# Antibody replacements against a bacterial STAS domain protein

The target was a STAS domain-containing protein from Insolitispirillum peregrinum, and the sequence used may represent just one domain of it.

Target sequence: MVEINRSGTEIRLTFDRRQTLAEAEQTKDHLMAALSAGDVQTVWLDCMPTDEMDISFLQLLLAARKMGQARGIAVSLTAPATDALADTLARAGLARPGDGGKGWFDSFWAGGQG

The binder was an antibody Fv, made of heavy-chain (HC) and light-chain (LC) variable domains.

Starting design: VH: QVQLQESGPGLVKPSETLSLTCTVSGGSISYSYSLLGWIRQPPGKGLEWIGSITATGSTYYNPSLKSRVTISVDTSKNQFSLKMNSMTAADTAVYYCARLVMKRVFGFPGAYSILVKYWGQGTLVTVSS VL: QSALTQPPSVSGAPGQRVAISCTGSSALIGPSSYVHWYQQLPRTAPKLLIYGTSNRFSGVPDRFSGSQSGTSASLVITGLQPEDEADYFCQSYDRSLSELVFGTGTKVTVL

Predicted starting complex, target first:
Amino acid sequence: MVEINRSGTEIRLTFDRRQTLAEAEQTKDHLMAALSAGDVQTVWLDCMPTDEMDISFLQLLLAARKMGQARGIAVSLTAPATDALADTLARAGLARPGDGGKGWFDSFWAGGQG
Amino acid sequence: QVQLQESGPGLVKPSETLSLTCTVSGGSISYSYSLLGWIRQPPGKGLEWIGSITATGSTYYNPSLKSRVTISVDTSKNQFSLKMNSMTAADTAVYYCARLVMKRVFGFPGAYSILVKYWGQGTLVTVSS
Amino acid sequence: QSALTQPPSVSGAPGQRVAISCTGSSALIGPSSYVHWYQQLPRTAPKLLIYGTSNRFSGVPDRFSGSQSGTSASLVITGLQPEDEADYFCQSYDRSLSELVFGTGTKVTVL
């Protein structure tokens, strides 16, 4: 349920349509493998195909970011959070209120486009 | 799953203004990185991007249409709209509303692309006296 | 002038391979630019098929693949099926002009 692509010191993980608690152990294993691979400077997270998810997925992505920071590996989304990911973030209370549109308290969910 | 549905008149007289609304369901457009657009297709022809809008109201227009196009968003209704002035027979087309996304180019910091993730069903607008 | 050019039509028998080219300027097709592909079945809206040059969107069969080299991109359909008869459009984004640019479209006919 996770596709891995590597180019030099960059790894891209592409998450499949469903990322819920049922998939969490496999998803964690792929994130850990990417963060433990030799000579990696950046891990990219592509959630474009994912349209069904729960809070366990958000927790795994945040844990991967924290582990990346500890290992000197940048972990970033390939795009700002939208659609299913944005709705899940909002339900989890992670959206900042605003008149012209909601942002994210943590710029991680903006893909560093902040 | 996000769904988009166009609504508005199917017949517009020459020189008048087209007004279309897109209603989005299955997801919110209120997030600041939401990107929405309008695309048209004359019968039997190709696709033409009309313009785009963010949830915060920033707009981007096809230069060939910019002088007569206005796109707006109403996040409280989960809707966005197209106005096109001075319609002519050449504007007869199927009009699609669209959910757009930005995607960073893997391996090239600062490079990005924009694509259409979800399309509305389309609505035929005929310009006829 | 920003333009993406595709052949007007291609055809193949069931089970065969067809390829659709998409060519443009280096601003539209190049190392730091993606090409996206849409399928439009008869009398329906287009739908996303390939994004980021080579990534299949959800539910797209693995007989569809995309690639690019130089200023050209390609969509390949292997094991051609009758339901693949449709119009196919490439699309790129011109960052300098902030414009979405669609290709001229290709009709795939299954013989």
């Amino acid at each position: 349920m996770v596709e891995i692509n590597r180019s030099g010191t960059e790894i891209r993980l592409t998450f499949d349509r469903r990322q819920t608690l049922a998939e969490a152990e496999q998803t964690k294993d792929h994130l850990m493998a990417a963060l433990s691979a030799g000579d990696v400077q950046t891990v990219w997270l592509d959630c474009m195909p994912t349209d069904e998810m729960d809070i366990s997925f958000l927790q795994l992505l945040l844990a991967a970011r924290k582990m990346g920071q500890a290992r000197g590996i940048a972990v970033s989304l390939t795009a700002p959070a939208t659609d299913a990911l944005a709705d899940t973030l909002a339900r989890a209370g992670l959206a900042r209120p605003g008149d012209g549109g909601k942002g994210w308290f943590d710029s991680f969910w903006a893909g560093g486009q902040g | 799953q996000v769904q988009l549905q166009e609504s508005g008149p199917g017949l517009v007289k020459p020189s008048e203004t087209l007004s279309l609304t897109c209603t989005v369901s299955g997801g919110s457009i209120s997030y600041s990185y939401s990107l929405l657009g309008w695309i048209r297709q004359p019968p039997g022809k190709g696709l033409e991007w009309i313009g785009s809008i963010t949830a915060t109201g920033s707009t981007y227009y096809n230069p060939s249409l910019k002088s007569r196009v206005t796109i707006s968003v109403d996040t409280s209704k989960n809707q966005f709209s197209l106005k096109m002035n001075s319609m002519t027979a050449a504007d007869t087309a199927v009009y699609y509303c669209a959910r757009l996304v930005m995607k960073r180019v893997f391996g090239f910091p600062g490079a990005y692309s924009i694509l259409v993730k979800y399309w509305g069903q389309g609505t035929l607008v005929t310009v006829s006296s | 002038q920003s333009a993406l050019t595709q052949p007007p039509s291609v055809s193949g028998a069931p089970g065969q391979r067809v390829a659709i080219s998409c060519t443009g300027s280096s601003a539209l097709i190049g190392p730091s630019s993606y090409v996206h592909w849409y399928q439009q079945l008869p009398r329906t809206a287009p739908k996303l098929l390939i994004y980021g040059t080579s990534n299949r969107f959800s539910g797209v069969p693995d007989r569809f693949s995309g690639s690019q080299s130089g200023t050209s991109a390609s969509l390949v359909i292997t094991g051609l099926q009758p339901e693949d008869e449709a119009d196919y459009f490439c699309q790129s984004y011109d960052r300098s002009l902030s414009e979405l640019v669609f290709g001229t479209g290709t009709k795939v006919t299954v013989l």

Numbering runs sequentially along each chain, and residues without an HC or LC label belong to the target. Every structure was predicted, and every binding outcome was inferred from those models without measurement.

The site spanned strands, loops and helices. At the start, CDR-H3 reached across strand residues E10, R12, W44 and D46 and loop residues M48 and T78 to D83. CDR-H1 lay against D87, K102 and W104, while the LC met D46, M48 and P49. Each trial modified the best design so far, called the template.

## Trial 1: HC S28→D + HC Y33→T

As a variant of the template, HC S28→D + HC Y33→T was predicted to be an equally effective binder. In CDR-H1, HC D28 traded a backbone hydrogen bond to D87 for a salt bridge with K102. The smaller HC T33 kept P80 and hydrogen-bonded to the A81 backbone, but lost the ring's packing on W104 and A110. Gains and losses may have cancelled, and neither replacement was kept.

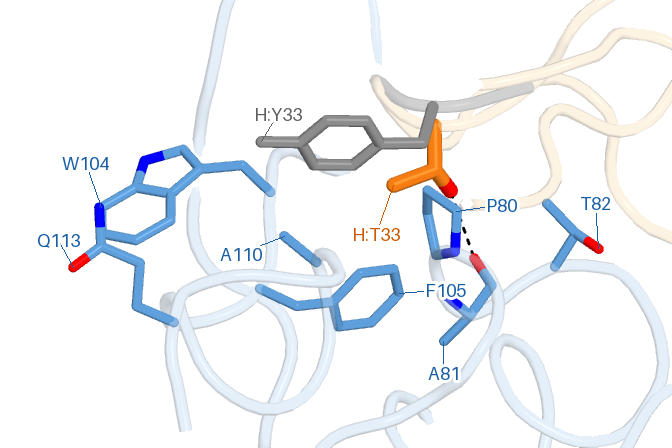
HC Y33→T near P80, A81, W104 and A110, with the old side chain gray, the new one orange and target residues blue. Dashes in these pictures mark polar contacts in a single prediction; a bond that most other predictions lack is treated as absent in the text.

## Trial 2: HC K103→M

With HC K103→M, predicted binding came out stronger than for the template. This CDR-H3 lysine had formed a salt bridge with D46, whereas methionine only grazed M48, T78 and A79. Elsewhere, LC R56 gained a salt bridge with E3. Burying a charge costs favorable interactions with water, so a neutral chain may have suited the surroundings of M48 better. This variant became the template.

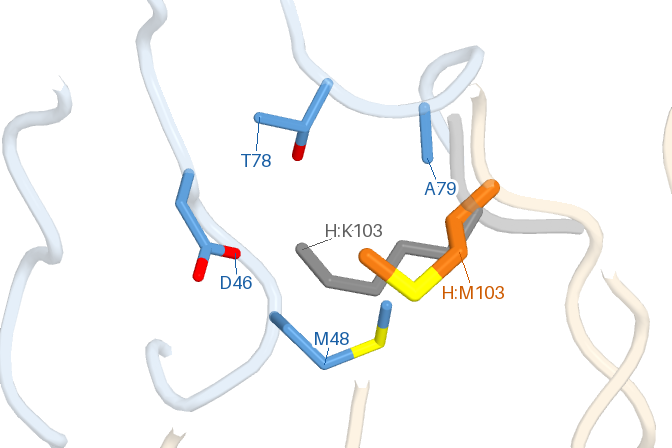
HC K103→M beside D46, M48, T78 and A79.

## Trial 3: HC M102→R + HC G107→L

Basically, HC M102→R + HC G107→L pushed predicted binding upward. In CDR-H3, HC R102 exchanged packing on P80 for packing and hydrogen bonds with Q113. HC L107 rested against S7 and E10, where glycine had no stable contact in the template. HC R104 also gained hydrogen bonds to S76 and the L77 backbone, although it left G111 and the E3 salt bridge disappeared. Better coverage of the strands plausibly helped, but the credit could not be divided. Both replacements were carried forward.

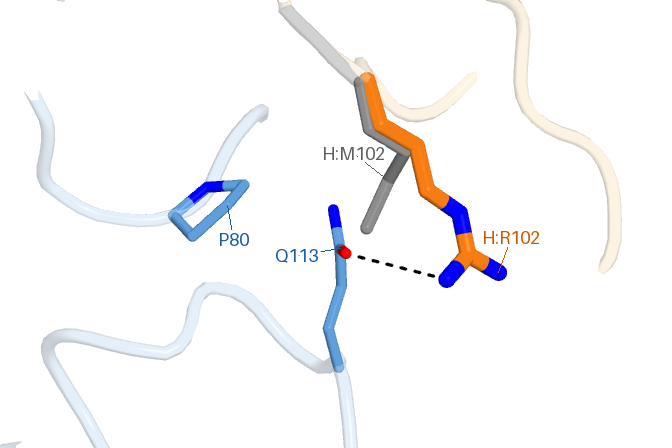
HC M102→R with P80 and Q113.

## Trial 4: LC S58→G

With LC S58→G introduced, the predicted affinity held steady. The CDR-L2 serine had packed against P49, while glycine merely brushed R17 and P49. The serine side chain apparently contributed little, and the template was unchanged.

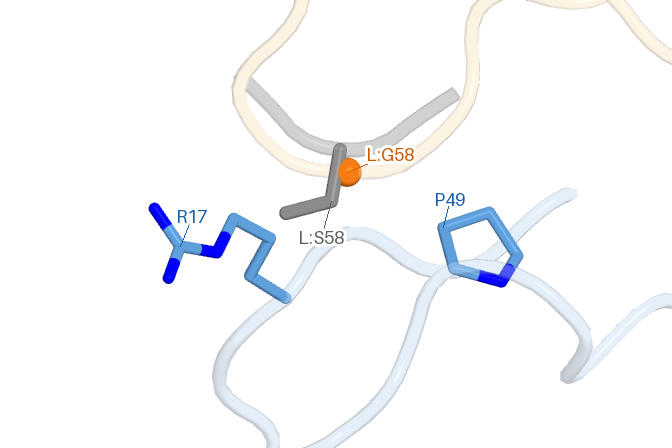
LC S58→G next to R17 and P49.

## Trial 5: HC V101→R + LC Y34→F

As a variant of the template, HC V101→R + LC Y34→F was predicted to be a much weaker binder. Like valine, HC R101 packed on M48, and it added hydrogen bonds to T82 and the P80 backbone and a salt bridge with D83. LC F34, in CDR-L1, lost tyrosine's faint contact with R12. Meanwhile HC R104 lost its bonds to S76 and L77, and HC F106 left E10. The bulky, charged arginine may have disturbed CDR-H3, though it was never tested alone. The pair was dropped.

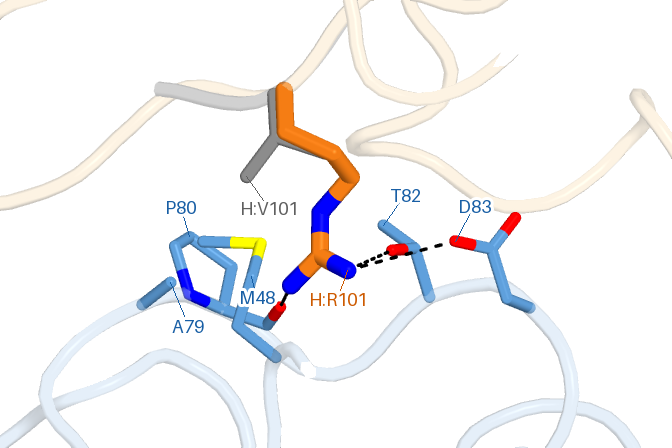
HC V101→R among M48, P80, T82 and D83.

## Trial 6: HC G26→D + HC K117→S

With HC G26→D + HC K117→S, predicted binding came out about equal to the template. HC D26, in CDR-H1, lost glycine's marginal contact with D87. HC S117, in CDR-H3, gave up lysine's salt bridge with D83 and its packing and hydrogen bond with M48, and LC N55 lost a bond to R12. New contacts may have compensated: HC Y118 packed on D83, and LC S58 hydrogen-bonded to P49 and D51. Neither replacement was retained.

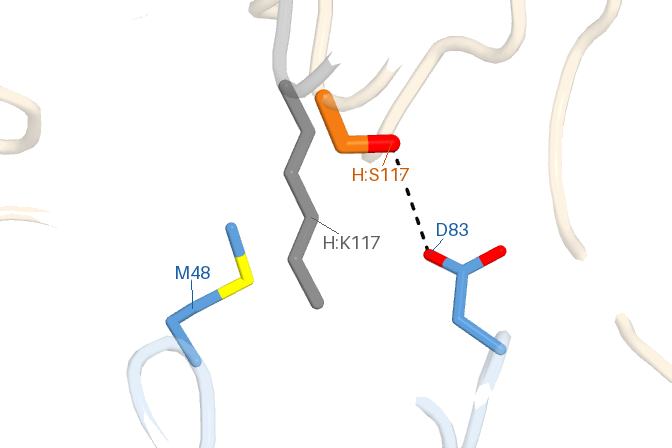
HC K117→S with M48 and D83.

## Trial 7: HC Y31→P

Basically, HC Y31→P left predicted binding where it was. The CDR-H1 tyrosine had packed on A86, A90, K102 and W104 and hydrogen-bonded to D87. Proline kept only W104, while HC S32 gained a backbone hydrogen bond with G101. The tyrosine's wider reach thus seemed dispensable, but the template stayed as it was.

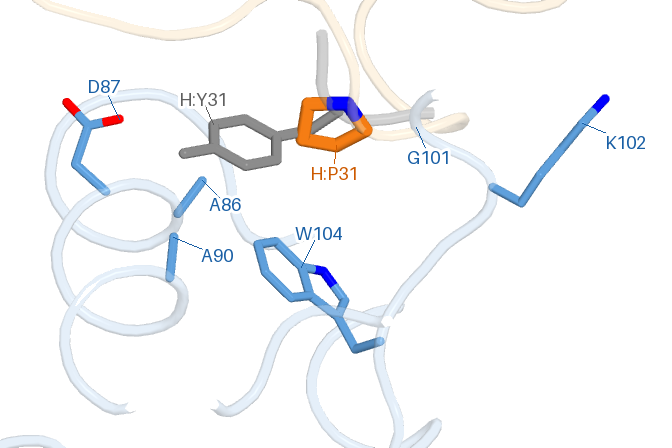
HC Y31→P near A86, D87, A90, K102 and W104.

## Trial 8: HC F106→P + HC L107→G

With HC F106→P + HC L107→G introduced, the predicted affinity held steady. HC F106 had covered E10, I11, R12 and W44, of which proline retained only W44. HC G107 lost leucine's packing on S7 and E10, and HC R104 lost its bond to S76. These losses did not explain the tie, although proline and glycine may have favored a suitable turn in CDR-H3. The pair was not adopted.

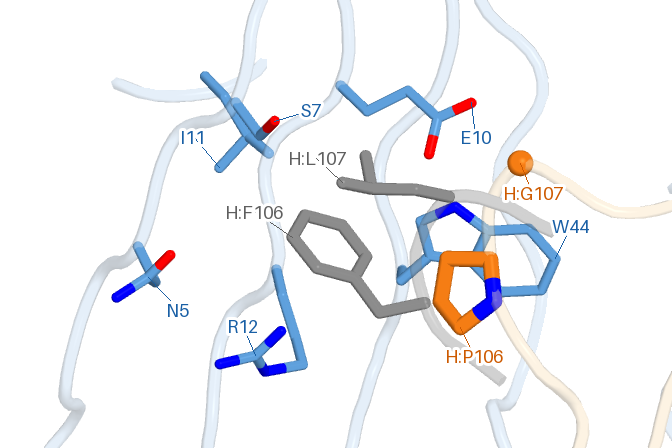
HC F106→P + HC L107→G beside S7, E10, I11, R12 and W44.

## Trial 9: HC Y33→I + HC P109→Y

As a variant of the template, HC Y33→I + HC P109→Y was predicted to be a weaker binder. HC I33 kept P80 but lost tyrosine's contacts with A110 and Q113. Neither residue at HC 109, in CDR-H3, contacted the target consistently, yet HC R104 lost its bonds to S76 and L77, and HC Y31 its bond to D87. Since a smaller HC 33 was tolerated in trial 1, removing a loop-shaping proline was a plausible cause. Both replacements were discarded.

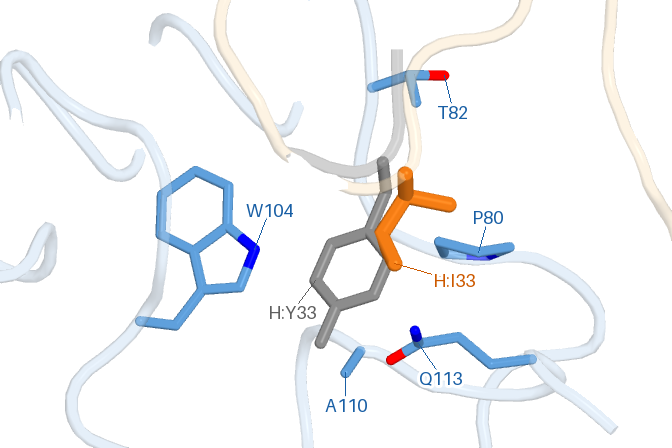
HC Y33→I with P80, W104, A110 and Q113.

## Trial 10: LC N55→T + LC S58→P

With LC N55→T + LC S58→P, predicted binding came out stronger than for the template. In CDR-L2, LC T55 gave up asparagine's hydrogen bond to R12 and only skimmed R12, T14 and D46. LC P58 kept serine's contact with P49, added packing on R17 and hydrogen-bonded to R17 through its backbone. In CDR-H1, a hydrogen bond to K102 gave way to one with G101. Proline's rigid ring may have fitted between the two target loops, though threonine could also have contributed. Both entered the template.

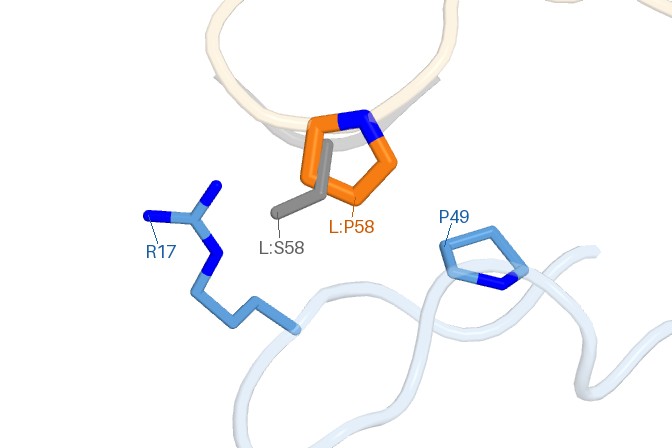
LC S58→P beside R17 and P49.

## Trial 11: HC P109→Y + LC P58→S

Basically, HC P109→Y + LC P58→S pushed predicted binding sharply downward. HC P109 had packed on W44 in this template, but tyrosine only grazed Q113. LC S58 still packed on R17, without the hydrogen bond or the P49 contact. The binder shifted, gaining bonds to D51 while HC M103 left M48 and HC R104 left S76. Removing both prolines may have loosened the fit, and the template was retained.

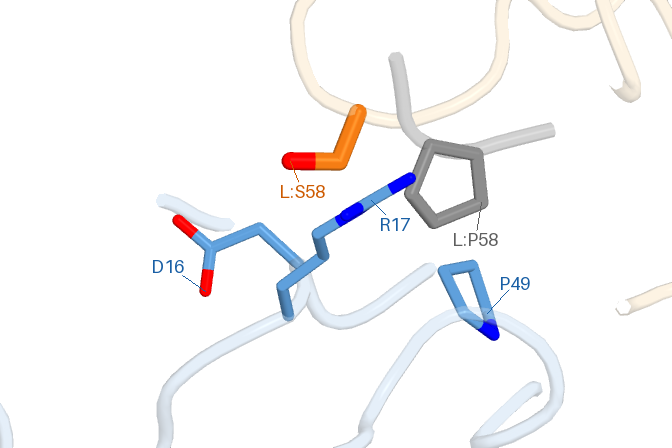
LC P58→S near D16, R17 and P49.

## Trial 12: HC R102→M + LC P58→S

With HC R102→M + LC P58→S introduced, the predicted affinity fell. HC R102 had made only light contacts in this template, and methionine restored packing on P80. LC S58 hydrogen-bonded to the P49 backbone but abandoned R17. Contacts from HC Y33 to W104, HC R104 to S76 and HC L115 to M48 also disappeared. A second decline involving LC P58→S suggested that the proline mattered, without isolating it. Neither reversion was kept.

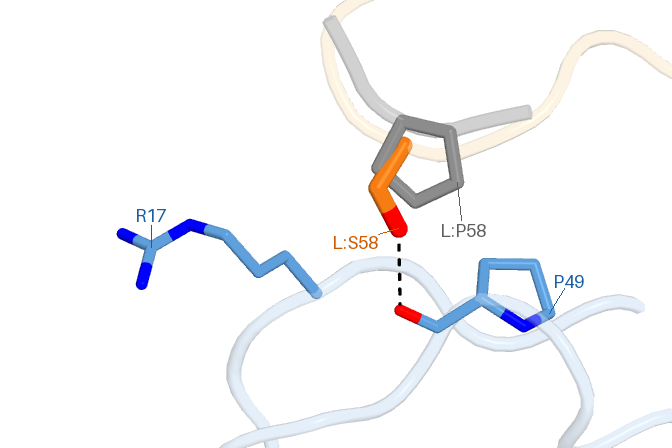
LC P58→S with R17 and P49.

## Trial 13: HC F108→L + HC L115→N

As a variant of the template, HC F108→L + HC L115→N was predicted to be a weaker binder. In CDR-H3, HC L108 lost phenylalanine's slight contact with W44, and HC N115 scarcely reached M48, which leucine had packed against. HC M103 also left M48, and HC R104 lost S76, while CDR-H1 regained bonds to K102. A polar amide was probably a poor neighbor for M48, though either replacement could have been responsible. Both were dropped.

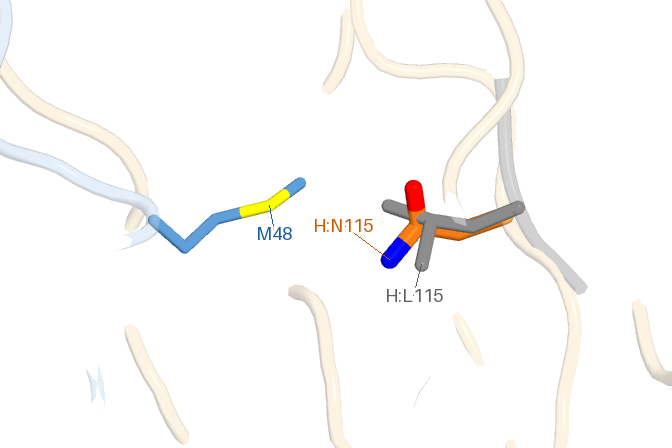
HC L115→N beside M48.

## Trial 14: LC Y51→K

With LC Y51→K, predicted binding came out far weaker than for the template. This framework tyrosine had hydrogen-bonded to D46 and packed on D46, M48 and P49. Lysine formed a salt bridge with D46 and still touched M48 and P49, but HC R104 lost its bonds to S76 and L77. Echoing trial 2, the region seemed to prefer an uncharged partner, and a flexible chain probably could not replace the ring's support. The tyrosine stayed.

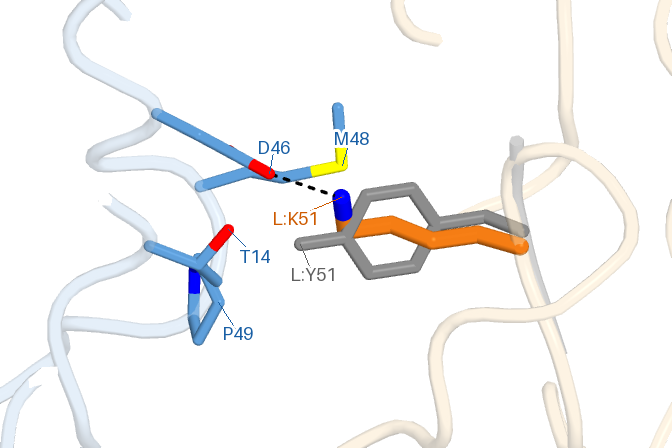
LC Y51→K among T14, D46, M48 and P49.

## The final design and what the target favors

The best design came from trial 10 and carried HC M102→R + HC K103→M + HC G107→L + LC N55→T + LC S58→P. It was predicted to bind far more strongly than the start, with a confidently modelled interface.

Final design: VH: QVQLQESGPGLVKPSETLSLTCTVSGGSISYSYSLLGWIRQPPGKGLEWIGSITATGSTYYNPSLKSRVTISVDTSKNQFSLKMNSMTAADTAVYYCARLVRMRVFLFPGAYSILVKYWGQGTLVTVSS VL: QSALTQPPSVSGAPGQRVAISCTGSSALIGPSSYVHWYQQLPRTAPKLLIYGTSTRFPGVPDRFSGSQSGTSASLVITGLQPEDEADYFCQSYDRSLSELVFGTGTKVTVL

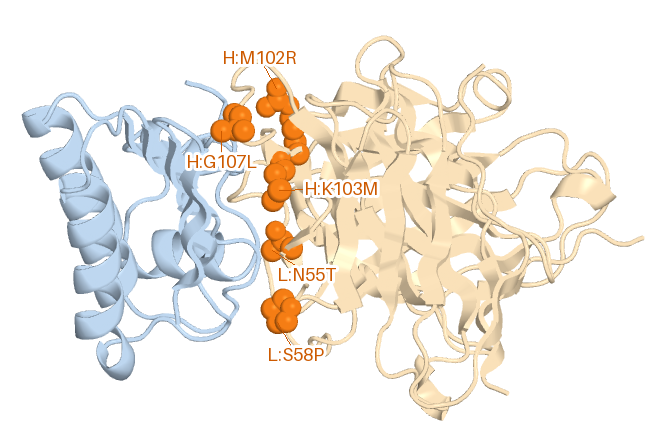
The whole final complex, with the target pale blue, the binder pale orange and side chains that differ from the start as orange spheres.

The predictions favored a largely nonpolar cover for M48, supplied by HC V101, HC M103, HC L115 and LC F57. The clearest evidence, from single replacements, supported methionine over lysine at HC 103 and tyrosine over lysine at LC 51, where it could both pack and hydrogen-bond to D46.

Around that center, the favored design had HC R104 bonding to S76, L77 and T78, HC R99 pairing with D83, and prolines at HC 109 against W44 and LC 58 against R17 and P49. Support for the prolines came only from paired replacements. HC 31 tolerated a smaller side chain, as did HC 33, 106, 107 and 117 in particular combinations.

The predictions argued against placing lysine beside D46 and, less directly, against arginine at HC 101, asparagine at HC 115 or removing either proline. Near M48, they favored uncharged packing over an extra salt bridge.